Reading a binding site on an SH3 domain-binding glutamic acid-rich-like protein

Start with one arginine. It sits on a helix of the target, with a glutamate close by on the same helix, so a binder must answer a positive and a negative charge almost side by side. What should it place there? The target is the SH3 domain-binding glutamic acid-rich-like protein of jawed vertebrates, and the binder is an antibody Fv, with a heavy chain (HC) and a light chain (LC).

Target: MVIKVFLASSSGSTAIKKKQQDVVGFLEALKIDHAQLDIASNEDNRLWMRENVPGEKKPTSGIPLPPQIFNEEMYCGDYDTFFDAKEDNTVYEFLGLTPPPGSKRKVAEEEEQEEGEEDKED
Starting design: VH: EVQLVESGGGLVQPGGSLRLSCAASGFTLDVYIMHWVRQAPGKGLEWVASILAILGITSYADSVKGRFTISADTSKNTAYLQMNSLRAEDTAVYYCARQPLLKDKYGEPTDVLLYWGQGTLVTVSS VL: DIQMTQSPSSLSASVGDRVTITCRASQSIGNYLAWYQQKPGKAPKLLIYSASTLQSGVPSRFSGSRSGTDFTLTISSLQPEDFATYYCQQSYGDPFKRTFGQGTKVEIK

Here is the predicted structure of the unmutated complex.
């Protein structure tokens, strides 16, 4: 399984650059294998991304704004849905991956709950 | 109102260079796909190049790859076509045209060239 | 690469005639096809997009249709202002590339 992040490395937009960096940096921090697929210089990547991003049956829409995230051919989402998955602690589900046993996110939540539960447990 | 004004056309010898400008007004150029389309005298329309500045995307017809460079200066709201190593077959009226990136709720389609400039003539002749 | 073969290259017609112009795509392009009208010394004007949708402000005598990879522009009753050259344009796939048909010149008989 290969996570694919479609992005425009030569984007002139600071907002787009930051969103792309947030996605890539998060995947790197969790050591999730992924490929970065540039859409600015690679026509095949651009075409594939446009045809495979869902939504409104893409009847005549332009190009979806990067970043766009796939697991192989399965669409995972865009930045907004990725951000929601981070906030909801559901990134592995978002990516269609099985979390590692004792994942870092799970450990962080257990540490927070243990502190609160120690206060509440008699 | 949306306006596109081409300039920079003229007479040039084979092997020479010219830079065309497409000054845009009434919209922000960098969030639209801007195209150059040319038409040789008595001939049909030929797509040449396109740019989407916000993503840094450029594309070229095979007939001009390596010789022409499309660019944009967003501070001047202007697209450019740098034409090098010009040939007689590059003689044409050059139009710039705008393609929306996203569908307009008023029915403007996103995959067509709705707004065009008046064109600028480039003549490549010895 | 997608090629658009437009026919005829020219035709002669009288005011009131029904005119039909055809474009054939070299592969399936769905409904990603547009028609333009161009008069001498002017930039092209969009007539039809998505194969059959009439652009705002275009007279209803113009219509477009698709059968597989064959696309047709029809002018139901030709008017004097319709003597022009017509181009099809495919918009399938890469939004940064466009391909035009060779054009059809409609001349007065």
């Amino acid at each position: 399984m290969v996570i694919k992040v479609f992005l425009a490395s030569s984007s002139g937009s600071t907002a787009i650059k930051k969103k792309q960096q947030d996605v890539v940096g998060f995947l790197e921090a969790l050591k999730i294998d992924h490929a970065q697929l540039d859409i600015a210089s690679n026509e095949d990547n651009r075409l594939w991304m446009r045809e495979n991003v869902p939504g409104e049956k893409k009847p005549t829409s332009g190009i979806p704004l990067p970043p766009q995230i796939f697991n192989e051919e399965m669409y995972c989402g865009d930045y907004d849905t990725f951000f929601d998955a981070k906030e909801d602690n559901t990134v592995y589900e978002f990516l269609g991956l099985t979390p590692p046993p004792g994942s870092k996110r799970k450990v962080a939540e257990e540490e927070e709950q243990e502190e609160g539960e120690e206060d509440k447990e008699d | 109102e949306v306006q596109l004004v081409e300039s920079g056309g003229g007479l040039v010898q084979p092997g020479g260079s010219l830079r065309l400008s497409c000054a845009a007004s009434g919209f922000t150029l960098d969030v639209y796909i801007m195209h150059w389309v040319r038409q040789a005298p008595g001939k049909g329309l030929e797509w040449v190049a396109s740019i989407l500045a916000i993503l840094g995307i450029t594309s070229y017809a095979d007939s001009v790859k390596g010789r022409f460079t499309i660019s944009a200066d967003t501070s001047k709201n202007t697209a450019y076509l740098q034409m090098n190593s010009l040939r007689a077959e590059d003689t044409a009226v050059y139009y710039c045209a705008r393609q929306p990136l996203l569908k307009d709720k008023y029915g403007e389609p996103t995959d067509v060239l709705l707004y065009w400039g008046q064109g600028t003539l480039v003549t490549v002749s010895s | 690469d997608i090629q658009m073969t437009q026919s005829p290259s020219s035709l002669s017609a009288s005011v009131g005639d029904r005119v039909t112009i055809t474009c054939r795509a070299s592969q399936s392009i769905g409904n990603y096809l547009a028609w333009y009208q161009q008069k001498p010394g002017k930039a092209p004007k969009l007539l039809i997009y998505s194969a059959s949708t009439l652009q705002s402000g275009v007279p209803s005598r113009f219509s477009g249709s698709r059968s597989g990879t064959d696309f047709t522009l029809t002018i139901s009753s030709l008017q004097p202002e319709d003597f022009a050259t017509y181009y099809c344009q495919q918009s399938y796939g890469d939004p940064f590339k466009r391909t035009f048909g060779q054009g059809t010149k409609v001349e007065i008989k």

Residues are numbered sequentially along each chain. The arginine is target R46 and the glutamate is target E43. In the starting model, LC D94 pairs with R46 and LC K97 with E43, while HC L55 packs against a greasy patch of target A8, I16 and P66. Structures and outcomes alike are computed, not measured: each substitution is judged by how a structure-prediction model rates the resulting interface. Whether any design really binds is unknown. Each candidate is compared with the incumbent, the best design so far.

1. Q: LC Y32 lies in CDR-L1. What happens if a candidate carries the substitution Y32V, trading an aromatic ring for a small greasy side chain?
A: It ranks level with the incumbent, which stays. Y32 makes only slight contact with target R50 and T60, and V32 has no steady contact at all. Nearby, LC P95 gains packing on target S61 while LC D94 loses its salt bridge with R46. With so little resting on Y32, a small effect is perhaps unsurprising.

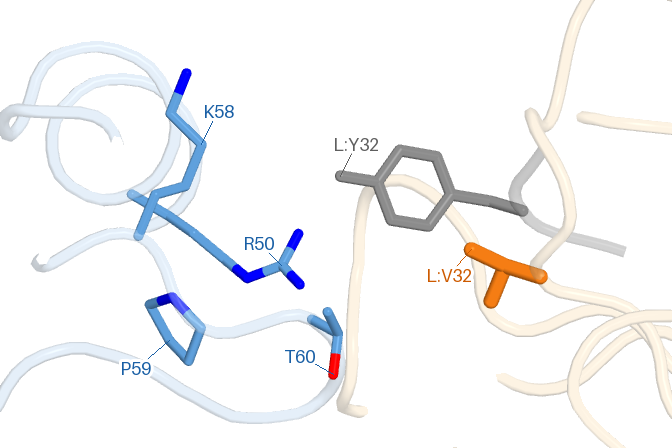
Binder LC Y32V, with the old side chain in gray, the new one in orange and target residues R50, K58, P59 and T60 in blue. Throughout, dashed lines are the polar contacts of just the one model drawn; only those that persist from model to model count as bonds in the text.

2. Q: Keep the ring at the same position but drop its hydroxyl, as in LC Y32F. How does this candidate fare?
A: No real change in rank, and the incumbent stays. F32 packs on target T60, where Y32 only grazed T60 and R50. The extra packing brings no predicted gain, which suggests that this position has little influence.

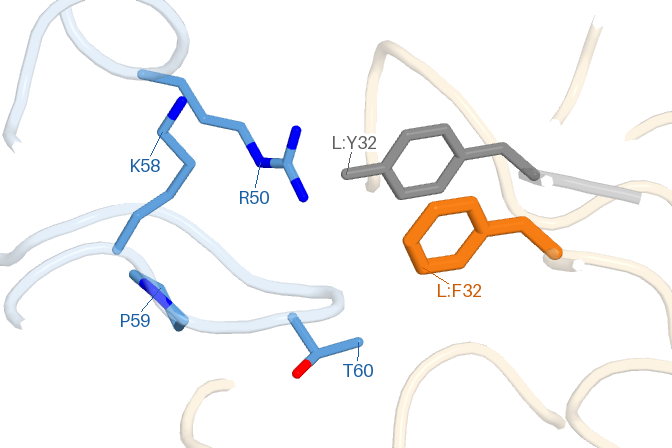
Binder LC Y32F beside target residues R50, K58, P59 and T60.

3. Q: LC K97 is in CDR-L3. What does the substitution K97F, a charged chain for an aromatic one, do?
A: The modelled interaction gets weaker, so the incumbent stays. K97 forms a salt bridge with target E43. The model does not place F97 reliably, but phenylalanine has no charge to offer a glutamate, and that is a likely reason for the drop.

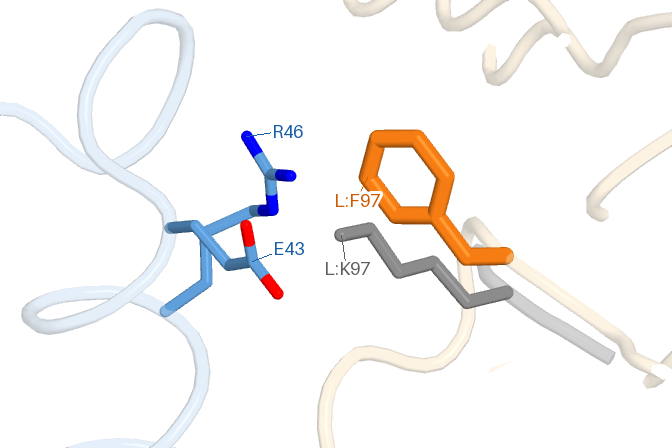
Binder LC K97F beside target residues E43 and R46.

4. Q: Three substitutions arrive together: HC L55Y and HC T58D in CDR-H2, and LC S50G in CDR-L2. Where does this candidate land?
A: It ranks far lower, and the incumbent stays. L55 packs on target A8, I16 and P66; T58 just brushes A40 and R46; S50 has no steady contact. The model finds no dependable placement for the trio, so the fall can't be pinned on any one of them.

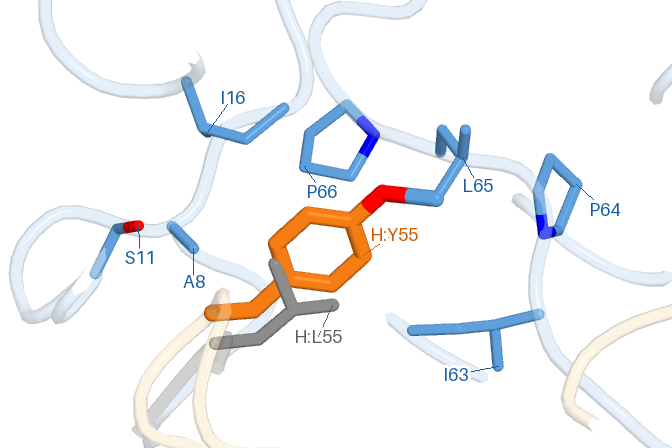
Binder HC L55Y beside target residues A8, S11, I16, I63, P64, L65 and P66.

5. Q: LC G93, in CDR-L3, has no side chain. What if the substitution G93S gives it a small polar one?
A: The candidate ties with the incumbent, which is kept. The backbone of G93 hydrogen-bonds to target R50; S93 has only light contact with R50 and L47. Elsewhere HC D111 gains packing on target S61, which may offset the loss.

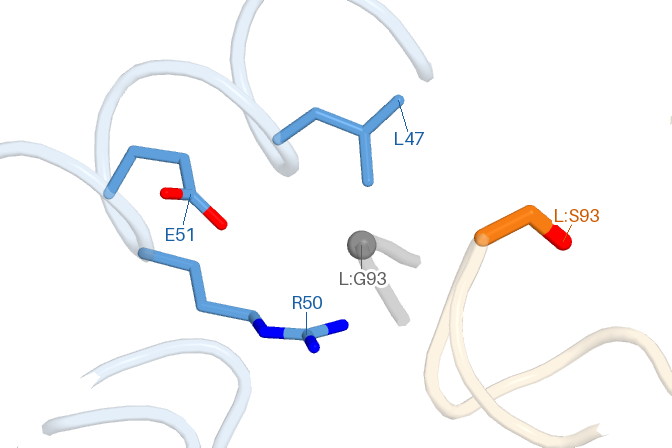
Binder LC G93S beside target residues L47, R50 and E51.

6. Q: HC S59D in CDR-H2, HC D111Q in CDR-H3 and LC Y32E in CDR-L1 are combined. What is the result?
A: About even, with the incumbent unchanged, although the pose shifts. S59 hydrogen-bonds to target E43, whereas D59 sets a like charge near it. Q111 grazes R50 where D111 grazed T60, and E32 has no steady contact. The salt bridges from LC D94 to R46 and LC K97 to E43 disappear, while HC L52 packs on I63 and HC L55 gains contacts with S10 and L65. Gains and losses may cancel, but the three effects can't be separated.

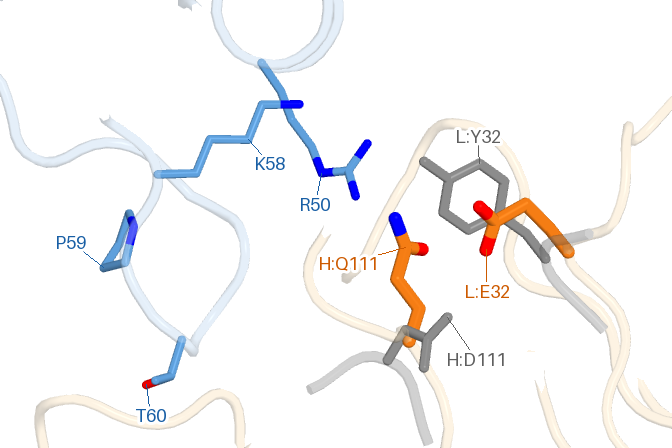
Binder HC D111Q and LC Y32E beside target residues R50, K58, P59 and T60.

7. Q: Next come HC T58D, LC G93M and LC D94Y in one candidate. Does the site accept them?
A: Binding is predicted to weaken greatly, and the incumbent stays. The old D94 pairs with target R46 and packs on L47, despite sitting near the like charge of E43; G93 holds R50 through its backbone. None of the new residues has a trustworthy position, so the blame can't be divided.

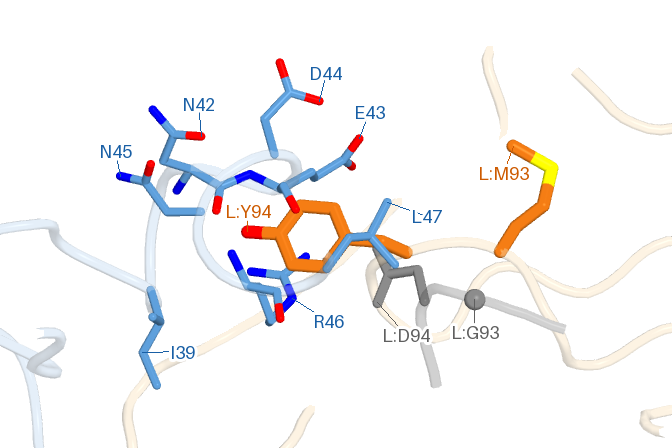
Binder LC D94Y and G93M, laid onto the earlier design's pose, beside target residues I39, N42, E43, D44, N45, R46 and L47.

8. Q: LC F96 is an aromatic residue in CDR-L3. What follows from F96Q, which puts a polar chain there?
A: This one ranks lower, leaving the incumbent in place. F96 packs on target R46 and I63. Q96 can't be placed with confidence, but it lacks a ring and is more polar, so it is probably a poorer partner for that surface.

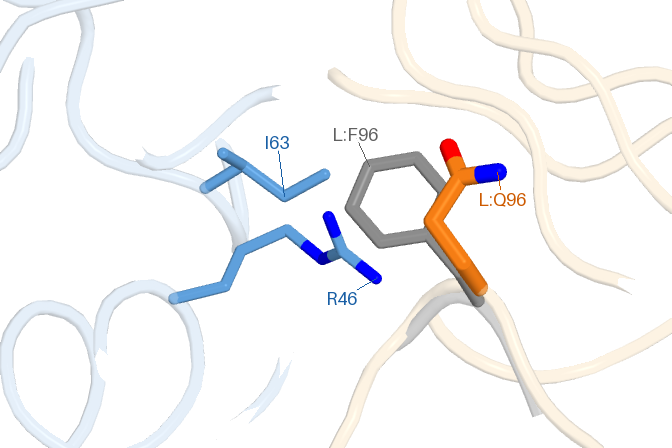
Binder LC F96Q beside target residues R46 and I63.

9. Q: Return to LC G93, this time with G93R, a long, positively charged side chain. What does the model say?
A: It is predicted to strengthen binding, and this candidate becomes the incumbent. R93 keeps the backbone hydrogen bond to target R50 and adds a salt bridge with E51. The bridge from LC D94 to R46 is lost, yet the rank still rises. The new pairing of opposite charges is the likely reason.

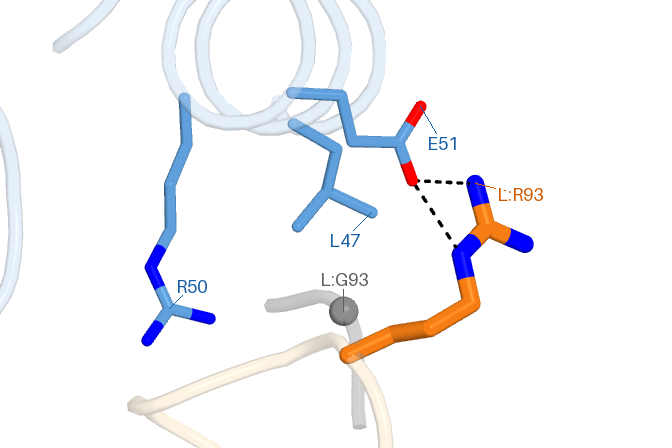
Binder LC G93R beside target residues L47, R50 and E51.

10. Q: With R93 in place, LC P95 comes next. How does P95D, an acid for a rigid greasy residue, turn out?
A: The modelled interaction gets far weaker, and the incumbent stays. P95 packs on target R50. An acid near an arginine sounds attractive, so charge alone does not predict this result, and with D95 unreliably placed, the contacts don't explain it.

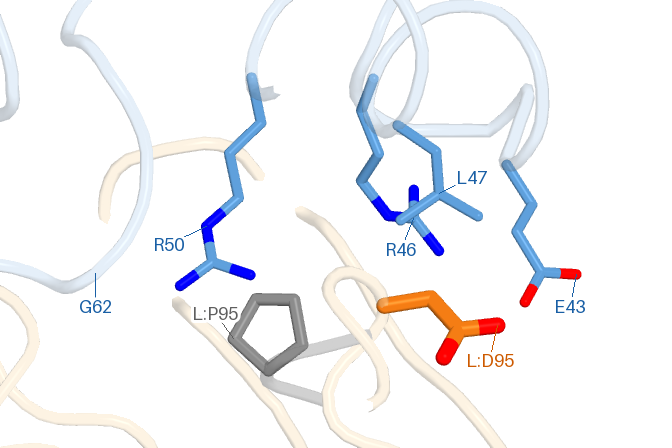
Binder LC P95D, laid onto the earlier design's pose, beside target residues E43, R46, L47, R50 and G62.

11. Q: HC I33R in CDR-H1 joins LC R93S and LC P95L. What becomes of this candidate?
A: It falls far below the incumbent, which remains. R93 gives up its bridge to target E51 and P95 its packing on R50, while I33 had no steady contact to lose. The model is unsure of the whole arrangement, so the cause stays shared among the three.

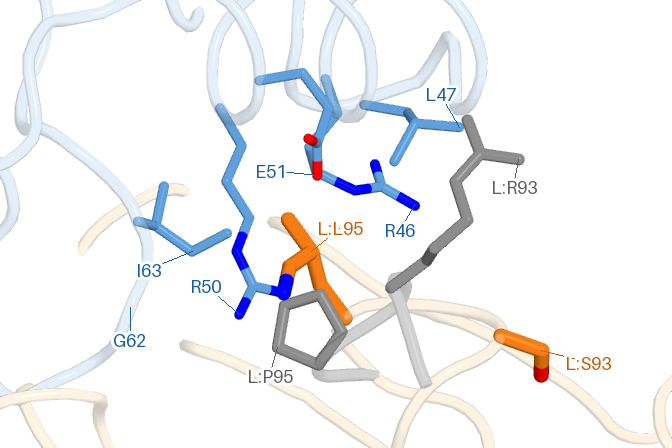
Binder LC P95L and R93S beside target residues R46, L47, R50, E51, G62 and I63.

12. Q: HC L55M, LC F96Y and LC K97V are tried together. All three are fairly mild in size; is the outcome mild too?
A: No, the candidate ranks far lower, and the incumbent stays. L55 packs on target A8, I16, L65 and P66, F96 on R46 and I63, and K97 bridges to E43. V97 can't supply that charge, which may contribute, but the trio has no settled pose and its parts can't be judged singly.

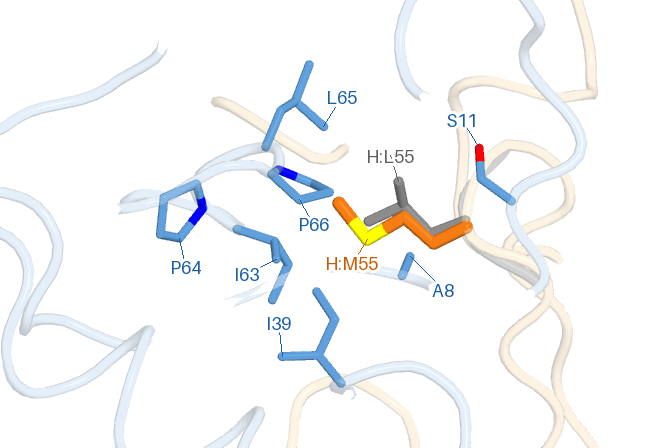
Binder HC L55M beside target residues A8, S11, I39, I63, P64, L65 and P66.

13. Q: Two tyrosines and an arginine: HC I57Y, LC D94Y and LC K97R. Where does this set rank?
A: Far lower, so the incumbent is retained. I57 packs on target A40 and R46, D94 packs on L47, and K97 bridges to E43. R97 keeps the positive charge, so loss of charge there is not the explanation. The new residues lack a clear position, and the cause stays open.

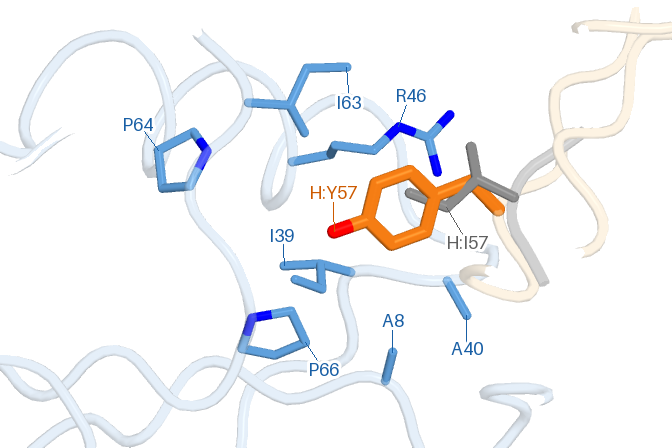
Binder HC I57Y beside target residues A8, I39, A40, R46, I63, P64 and P66.

14. Q: Now HC L55 alone, with the substitution L55H. What does a polar ring do in place of leucine?
A: Binding is predicted to weaken greatly, and the incumbent stays. L55 sits against target A8, I16, L65 and P66, a largely greasy surface. Histidine is more polar, which probably suits it badly, though the model gives H55 no firm placement.

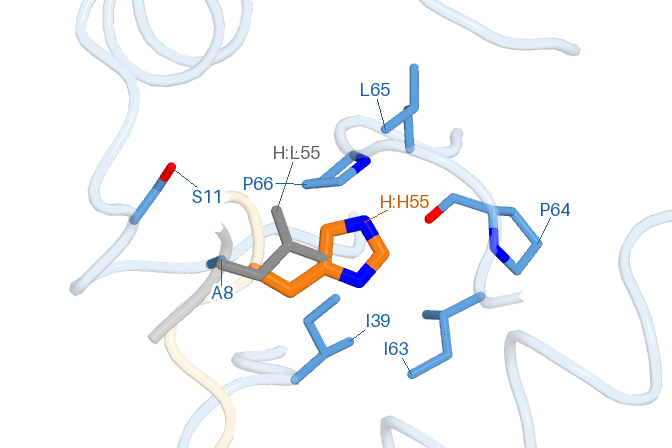
Binder HC L55H beside target residues A8, S11, I39, I63, P64, L65 and P66.

15. Q: HC I54L in CDR-H2 comes with LC R93S and LC K97S. How does the candidate compare?
A: It ranks lower, and the incumbent holds. L54 keeps the backbone hydrogen bonds to target S11 and G12 and the packing on I16, but not that on S13. S93 and S97 lose the salt bridges to E51 and E43. LC D94 regains its bridge to R46, and HC D111 packs on S61. The two missing positive charges may outweigh those gains.

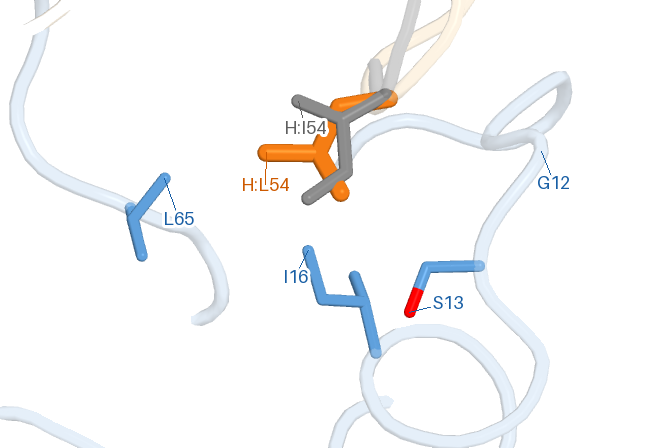
Binder HC I54L beside target residues G12, S13, I16 and L65.

16. Q: HC P100 in CDR-H3 has no steady target contact. What does P100N do?
A: The modelled interaction gets stronger, and this candidate becomes the incumbent. N100 itself only skims target T60. The gains lie in CDR-H1: the backbone of V31 hydrogen-bonds to S61, Y32 packs on S61 and I33 on I63. LC R93 loses its backbone bond to R50. How N100 brings this about, the contacts don't show.

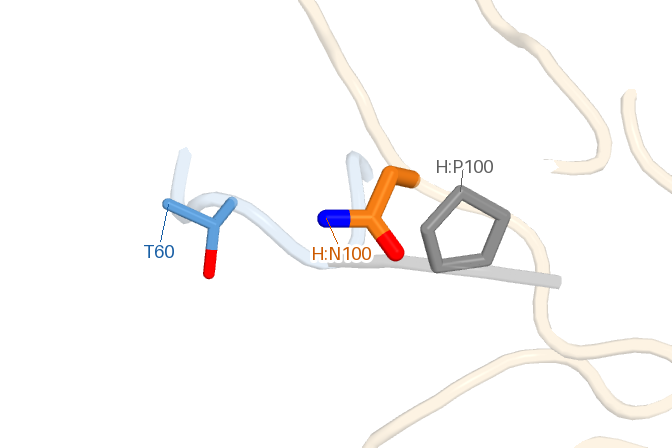
Binder HC P100N beside target residue T60.

17. Q: HC V31K in CDR-H1, LC F96Y and LC R98L in CDR-L3 are added to that design. What is the verdict?
A: Higher again, and this candidate takes over as the incumbent. K31 keeps the backbone hydrogen bond to target S61 and packs on L65. Y96 packs on R46, which F96 had only skimmed. R98 and L98 both lack steady contact. HC K103 gains a side-chain hydrogen bond to the backbone of G55, while HC L101 loses packing on T60. The added contacts plausibly help, but credit can't be split among the three.

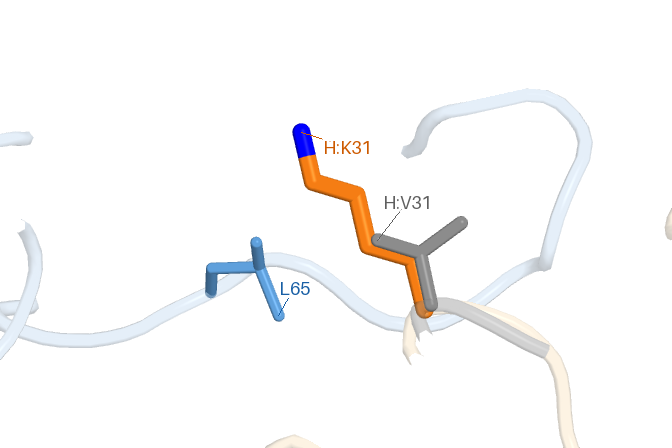
Binder HC V31K beside target residue L65.

The last incumbent is the overall best, and ranks far above the start. It carries HC V31K and P100N, and LC G93R, F96Y and R98L.

Final design: VH: EVQLVESGGGLVQPGGSLRLSCAASGFTLDKYIMHWVRQAPGKGLEWVASILAILGITSYADSVKGRFTISADTSKNTAYLQMNSLRAEDTAVYYCARQNLLKDKYGEPTDVLLYWGQGTLVTVSS VL: DIQMTQSPSSLSASVGDRVTITCRASQSIGNYLAWYQQKPGKAPKLLIYSASTLQSGVPSRFSGSRSGTDFTLTISSLQPEDFATYYCQQSYRDPYKLTFGQGTKVEIK

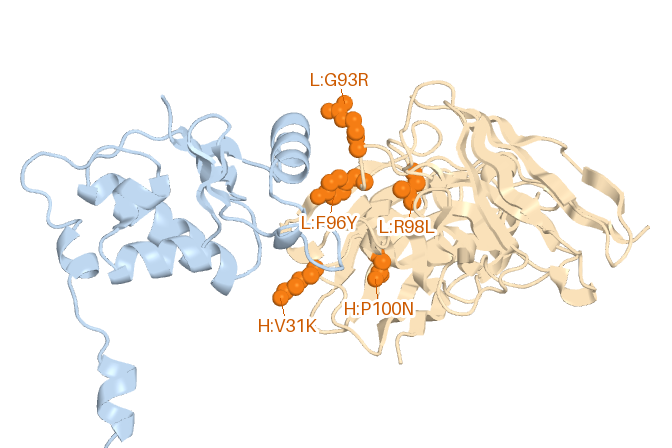
The whole final complex, with the target in pale blue, the binder in pale orange, and side chains that differ from the start as orange spheres.

What does this target want from a binder? On its charged helix, the predictions favor a positive side chain at LC 93, facing target E51, and lysine at LC 97, facing E43. Serine at LC 93 merely ties with glycine when tested alone, and phenylalanine at LC 97 does worse. LC 96 favors an aromatic ring near R46; glutamine ranks lower there, and tyrosine appears in both a failing and a winning set. LC 95 favors proline over aspartate. LC D94 is best left alone, though its replacement by tyrosine was only ever tested in company.

Against the greasy patch, HC 55 favors leucine, and histidine is the clearest thing to avoid. HC I54 and I57 also carry contacts there, but their substitutions came only in groups. In CDR-H1, lysine at HC 31 is promising but not isolated, and HC I33 packs on target I63 in the final model. HC 100 favors asparagine over proline, for reasons the contacts leave open. LC 32 tolerates much and offers little, so the predictions favor spending effort elsewhere.